Designing a minibinder against a TetR family regulator

This site posed a mixed chemical problem. Leucines, valines and phenylalanines lay along the target's helices, close to acidic and basic side chains and stretches of loop, so a binder had to cover greasy surface without stranding polar groups away from water. The target was a TetR family transcriptional regulator from Actinomycetes, possibly just one domain of it. All structures and outcomes here were model predictions, and none was checked by experiment.

Target sequence: MRVAEAVGGGQPGSADRSDEAVLRRGLAAFAELGYAHTTVRELARRIGVNHNFMGDRFGSKLGFWYAVVDFAVSEAELSYGDDAVLPADGSLPDEELLREVVRHFYRTAAHHPHLHRLFAEEAAHESERLAYLFEKYIDPSVRRLRPLLTRLSRAGRLPRASQHVLFFAVIGPTLGMTHAPLARRLGRPDDPSITDLERYADRLADVVLAGLLTEPPA

Starting binder, 64 residues: DDDDDDLAELLRELRAYRARVRRYRRRHGGSASSPSFRKEVGGNFFFILIALIFALIARLLSSS

The two are predicted to dock like this:
Amino acid sequence: MRVAEAVGGGQPGSADRSDEAVLRRGLAAFAELGYAHTTVRELARRIGVNHNFMGDRFGSKLGFWYAVVDFAVSEAELSYGDDAVLPADGSLPDEELLREVVRHFYRTAAHHPHLHRLFAEEAAHESERLAYLFEKYIDPSVRRLRPLLTRLSRAGRLPRASQHVLFFAVIGPTLGMTHAPLARRLGRPDDPSITDLERYADRLADVVLAGLLTEPPA
Amino acid sequence: DDDDDDLAELLRELRAYRARVRRYRRRHGGSASSPSFRKEVGGNFFFILIALIFALIARLLSSS
């Protein structure tokens, strides 16, 4: 069969508004199956395009993956970057602001579970994909945090844990929001509403903050 | 001192980031197409949140 794809000649490595539904379905496929187990044929089937689409539009499966991730991060940031719920004018006491920031961060996992799941799963294996995520989205953040963490350590106010332990202490709890099969085995009801997930995110933030604000044992 | 400066800088960065997102949204109607969004908005929203978390923890622990 000869594919007569009229729109298969898109520009590699670039995404625009017409691609957004395809990129969302691609994200779901990668998050559910993992990159290595998601063949071009399976992707084409899930996103509703012919098998030449990714090569023609994005250059390769990897090029498509880059476009998917970049879109997903931008979509999450667009949905939460303008949110006036988190006051930035200094009007909240520090503890209240901290609670709201952590709750806000965990709620992004509830609203963008495939993105957070993809990051978590790629973190488990050395690959070009992990390098991309680190260099573009994680390392700039880590560099900005390093001077602060050094000052905390010198003041004796930070646990003696290394930078990566503290990073994972804040980020790691999002697994409860993003890993539905394990969450279900641990007793979370199937098919939670977004309101349920936000409630779970808030409870998770409260538990983490109670631990982070407690003086460490001797 | 340094902790107060870090928090103030992060709050200013958050406000600036929000202003850029709001401008982007007005221009693009909520499309999150990555090249356009990243070019116009820049920065790392999740980084700002994470940095705020640690800066606030530092201030709260220092005040005890």

The binder's first helix ran past target L78, G81 and A88, a loop and short second helix met the area around target S74 and E77, and its third helix lay against target L98, L145 and V170. A script chose the swaps, making each on the running best, which was initially the starting binder.

Trial 1 was I53R, in the third helix, where the isoleucine sat against target L98, V101, V102 and V170. This swap seemed highly unfavorable to predicted binding and was dropped. The model could not place the variant reliably, probably because a charged group had no partner among those hydrocarbon side chains.

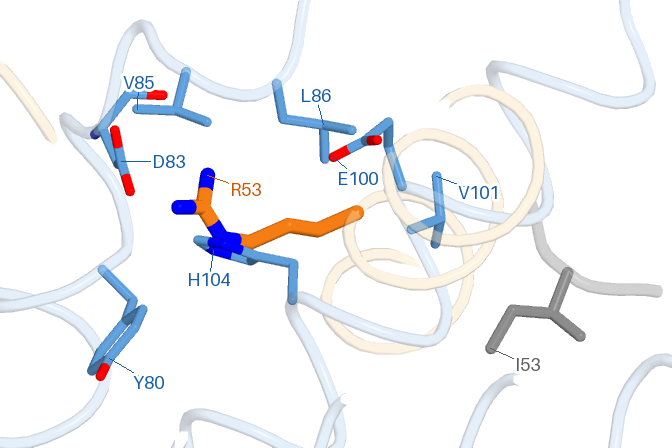
I53R overlaid on the earlier design's pose near target V101, E100 and H104, with the old side chain gray, the new one orange and target residues blue. Only one of the repeated predictions is pictured each time, with dashes for its possible hydrogen bonds; some don't hold up in repeat predictions, and the text doesn't count them.

Trial 2 was D2H, at the tip of the first helix, where the aspartate only grazed target R151. The variant was expected to bind on par with the running best, which stayed. The histidine made no lasting contact, so there had apparently been little to lose.

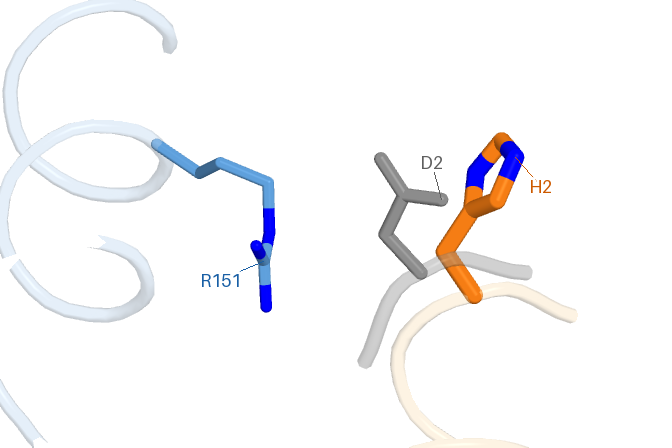
D2H beside target R151.

Trial 3 combined R25Y and A51M. In the first helix, R25 lay against target L78, hydrogen bonded to its backbone and formed a salt bridge with target D82. In the third, A51 brushed target L145 and L148. The predicted outcome was a much looser binder, and the pair was discarded. No dependable pose emerged. Either lost polar contacts or crowding by methionine could have been responsible.

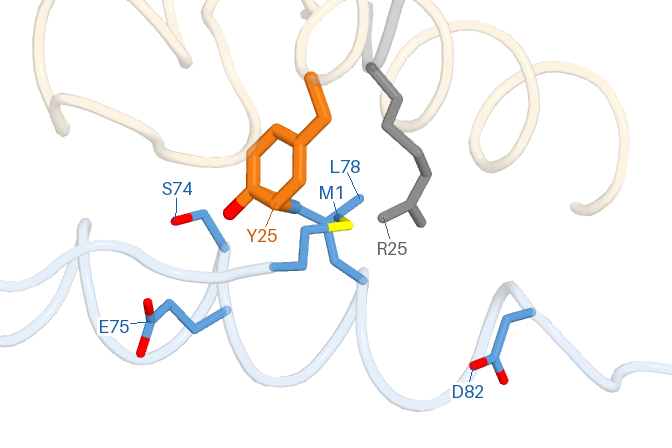
R25Y near target E75, L78 and D82.

Trial 4 paired D6E with S64A. D6, in the first helix, formed a salt bridge with target R151, while the terminal S64 had no steady partner. Predicted affinity was essentially unaltered, and neither was kept. Neither new residue held on to the target, but binder D3 took over the bridge, suggesting that neighboring acids could cover for each other.

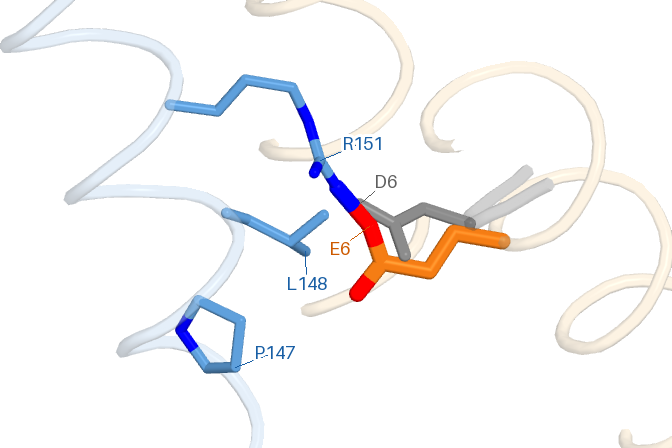
D6E near target P147, L148 and R151.

Trial 5 was S33E, replacing a loop serine that touched target D16 and hydrogen bonded to the backbone of target D16 and R17. With glutamate swapped in, the modelled binder ended up much like the running best, which stood. E33 only skimmed that region, so the serine's bonds were probably dispensable.

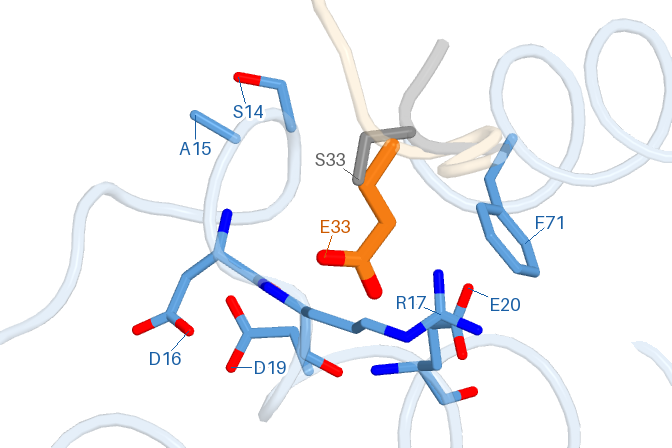
S33E near target D16, R17, E20 and F71.

Trial 6 joined S34P and F47Y. S34, in the loop, had no regular contact, while F47, in the third helix, rested on target S141, R144 and L145. According to the prediction, this variant bound far worse, and it was rejected. Its placement was uncertain. Proline may have distorted the loop, or the added hydroxyl may have fitted poorly.

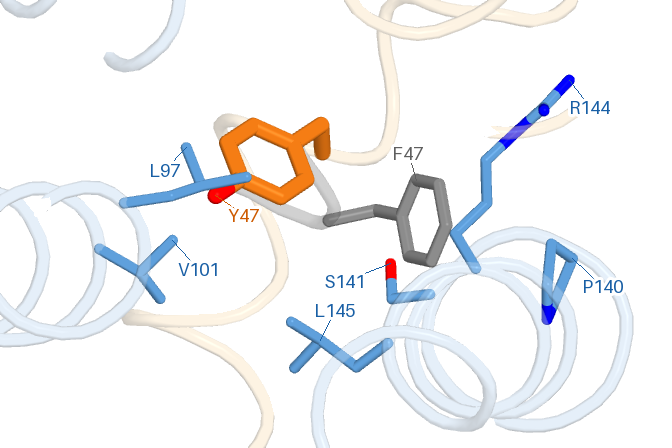
F47Y near target S141, R144 and L145.

Trial 7 made F37L and L56I. F37, in the second helix, covered target S74, E77 and L78, and L56, in the third, met target D94, L97 and L98. The pair seemed inconsequential for predicted binding and was left behind. L37 still reached target S74 and L78, and I56 kept the leucine's partners, so similar nonpolar side chains apparently sufficed.

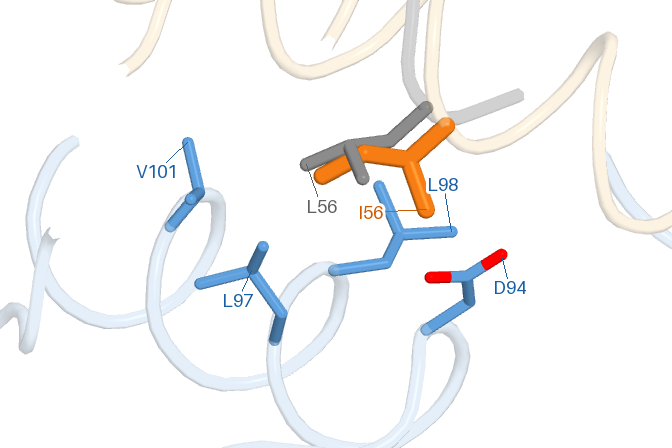
L56I near target D94, L97 and L98.

Trial 8 combined R15M and S31G. R15, in the first helix, touched target A88 and hydrogen bonded to its backbone. S31, in the loop, touched target R17 and hydrogen bonded to target E20. Computed binding was comparable to the running best, which remained. Methionine still covered target A88, while glycine made only glancing contacts. Both hydrogen bonds were gone, so neither looked essential.

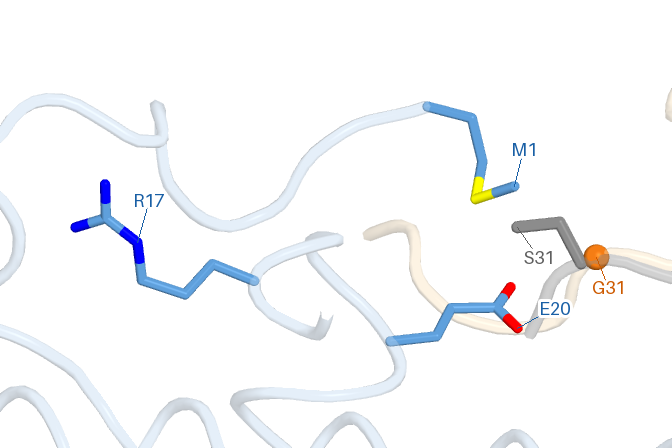
S31G near target R17 and E20.

Trial 9 paired L11I with A58Q. L11, in the first helix, leaned on target A88, and A58, in the third, on target L152. The binder came out likely far looser in the model, so both were dropped. It had no trustworthy pose. Glutamine may have been too large and polar for the alanine's spot, though the branched isoleucine could also have contributed.

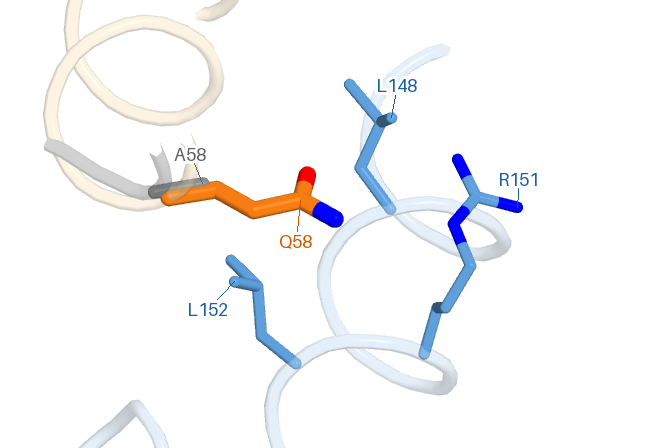
A58Q near target L148, R151 and L152.

Trial 10 made D2S and I57V. D2 was the aspartate grazing target R151, and I57, in the third helix, nestled against target L98 and L212. Predicted affinity again classed as unaltered, and the running best held. Serine also grazed the arginine, and valine kept both leucine contacts, which likely explained why a slightly smaller side chain was tolerated.

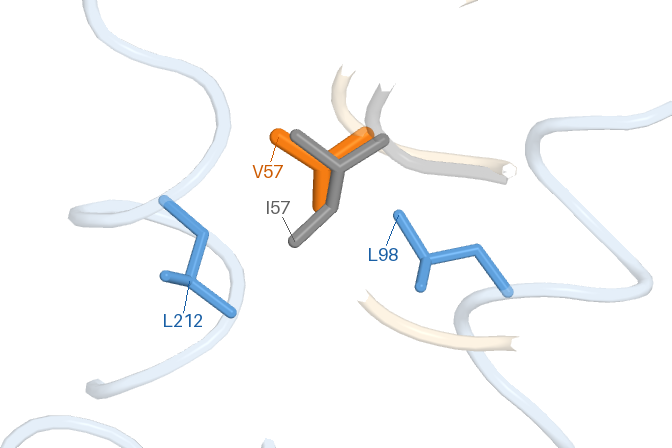
I57V between target L98 and L212.

Trial 11 was L61R, near the end of the third helix, where the leucine touched R157 in a target loop. With arginine swapped in, the design ended up a stronger predicted binder and became the running best. R61 hydrogen bonded to the backbone of target R157 and lay along target L158 and P159. Arginine plausibly suited this loop because its long stem could cover nonpolar atoms while its tip bonded to a carbonyl.

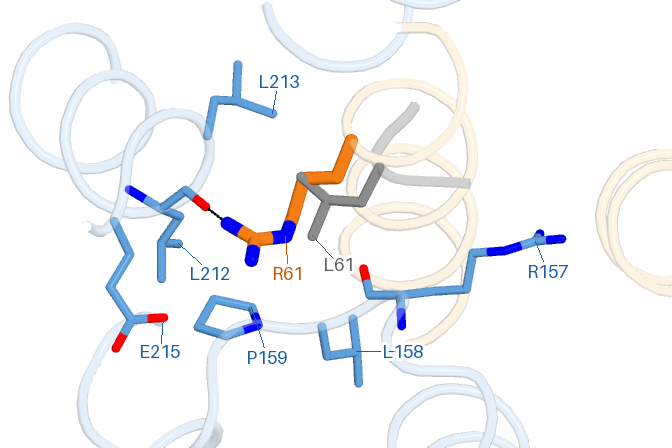
L61R near target R157, L158, P159 and E215.

Trial 12 added R18Q and I50F. R18, in the first helix, touched target G81 and hydrogen bonded to the backbone of target D83 and L86. I50, in the third, contacted target F105, L145 and I171. According to the prediction, the variant bound better than the running best, and both swaps were carried forward. Q18 touched target D83 and kept the bond to target L86. F50 left target F105 but reached target F167 and V170 as well as L145 and I171. The ring may have filled this hydrophobic patch better, although neither swap was tried alone.

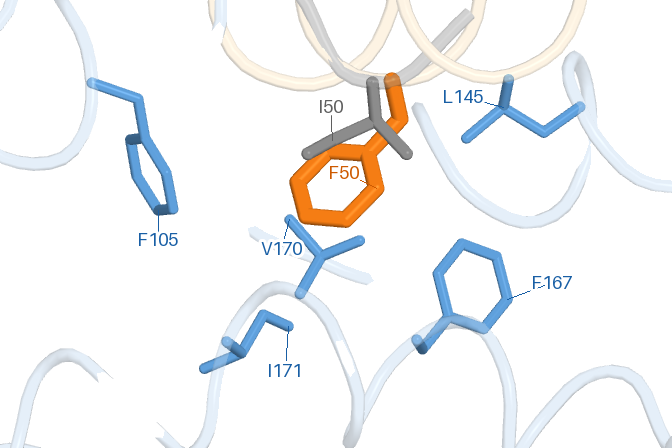
I50F among target F105, L145, F167, V170 and I171.

Trial 13 combined Y24F and A55V. Y24, in the first helix, rested on target L78, and A55, in the third, just reached target L152. The swaps seemed to make little difference to predicted binding and were not retained. F24 stayed on the same leucine, suggesting the hydroxyl was unnecessary. V55 met target L148, without evident benefit.

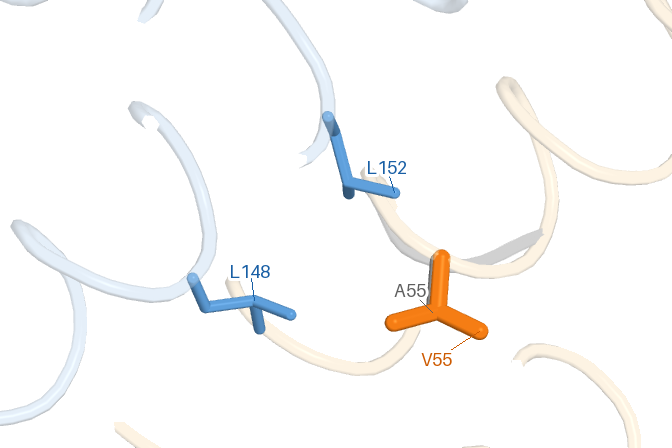
A55V near target L148 and L152.

Trial 14 tried Y24F with R25Q. Both old residues touched target L78, and R25 hydrogen bonded to its backbone, though it no longer bridged to target D82. Binding was expected to match the running best, which was unchanged. F24 held its contact, while Q25 lost the bond and hardly reached the leucine. Arginine thus appeared optional here, at least in this background.

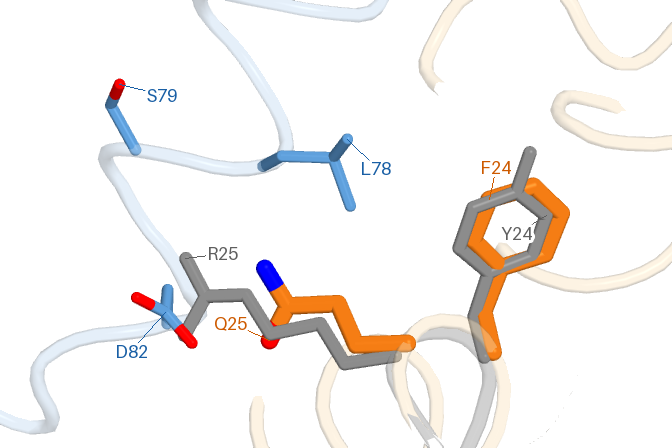
R25Q and Y24F near target L78, S79 and D82.

Trial 15 was I57R, replacing an isoleucine now set among target L98, L212 and L213. The prediction was for a far looser binder, and the swap was discarded. The model found no convincing arrangement. Since valine had been tolerated here, the likely trouble was forcing a long, charged side chain into a leucine cluster.

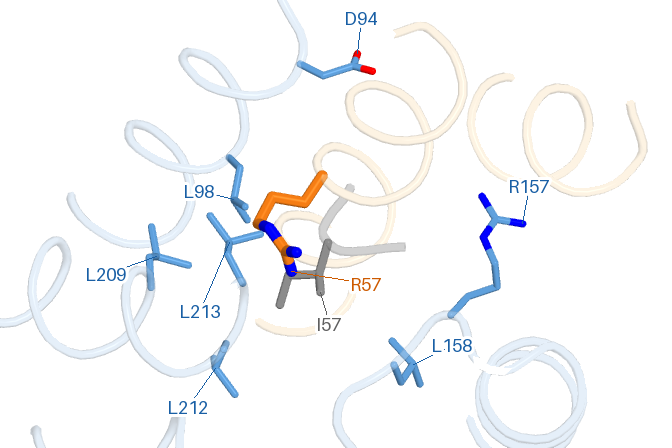
I57R overlaid on the earlier design's pose near target L98, L212 and L213.

Trial 16 paired S31D with F54Y. The loop serine still touched target R17 and bonded to target E20, while F54, in the third helix, contacted target L149, L158, L166 and F167. Predicted affinity was improved, and this became the running best. Y54 lay against target L149, L158, L166 and V170 and hydrogen bonded to the backbone of target L166. D31 sat close to the like-charged target E20, which offered no obvious advantage. The tyrosine's bond was the more plausible explanation, but the swaps were not separated.

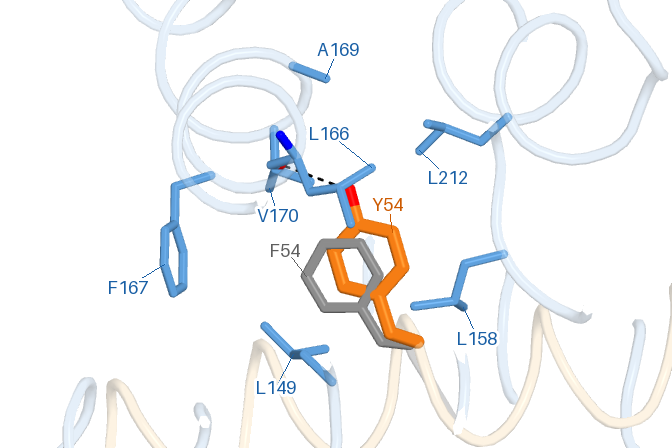
F54Y near target L149, L158, L166 and V170.

Trial 17 made V21R and F37Y. V21, in the first helix, fitted against target L78 and G81, and F37 covered target S74, E77 and L78. With these swapped in, the design ended up a much weaker predicted binder, and neither was kept. No reliable pose was found. Arginine may have overfilled the valine's space, or the tyrosine hydroxyl may have been unwelcome where phenylalanine and leucine had both fitted.

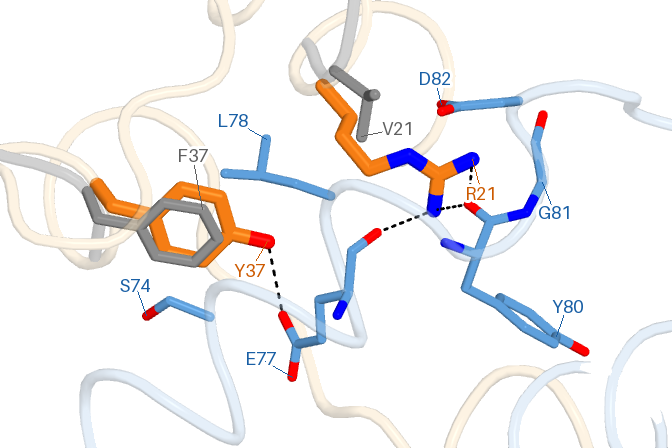
V21R and F37Y near target S74, E77, L78 and G81.

The overall best was the design from trial 16, carrying R18Q, S31D, I50F, F54Y and L61R, and it was predicted to bind far better than the start. In its confidently modelled complex, R61 still touched target P159 but now bonded to the backbone of target L212 and T214 and formed a salt bridge with target E215.

Final binder: DDDDDDLAELLRELRAYQARVRRYRRRHGGDASSPSFRKEVGGNFFFILFALIYALIARLRSSS

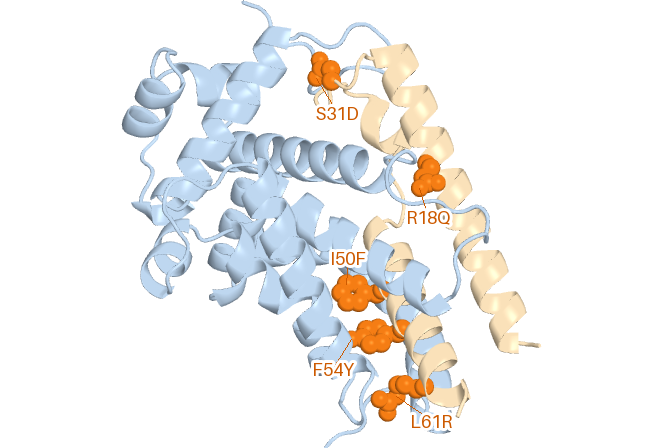
The whole final complex, with the target pale blue, the binder pale orange and side chains that differ from the start as orange spheres.

For this target, the predictions favored a largely nonpolar third helix, with binder F46, F47 and F50 around target L145, and aliphatic side chains at binder 53, 56 and 57 around target L98. They favored polar groups where the target offered a partner: arginine at binder 61 and, less certainly, tyrosine at 54. The case for phenylalanine at 50 likewise rested on a paired swap. Binder V21 and a nonpolar residue at 37 covered target L78, while positions 2, 6, 31 and 33 were forgiving. The clearest thing to avoid was arginine at binder 53 or 57. Bulkier residues at 21, 51 and 58, tyrosine at 25, 37 or 47, proline at 34 and isoleucine at 11 were suspect too, but each had been tried only as half of a pair.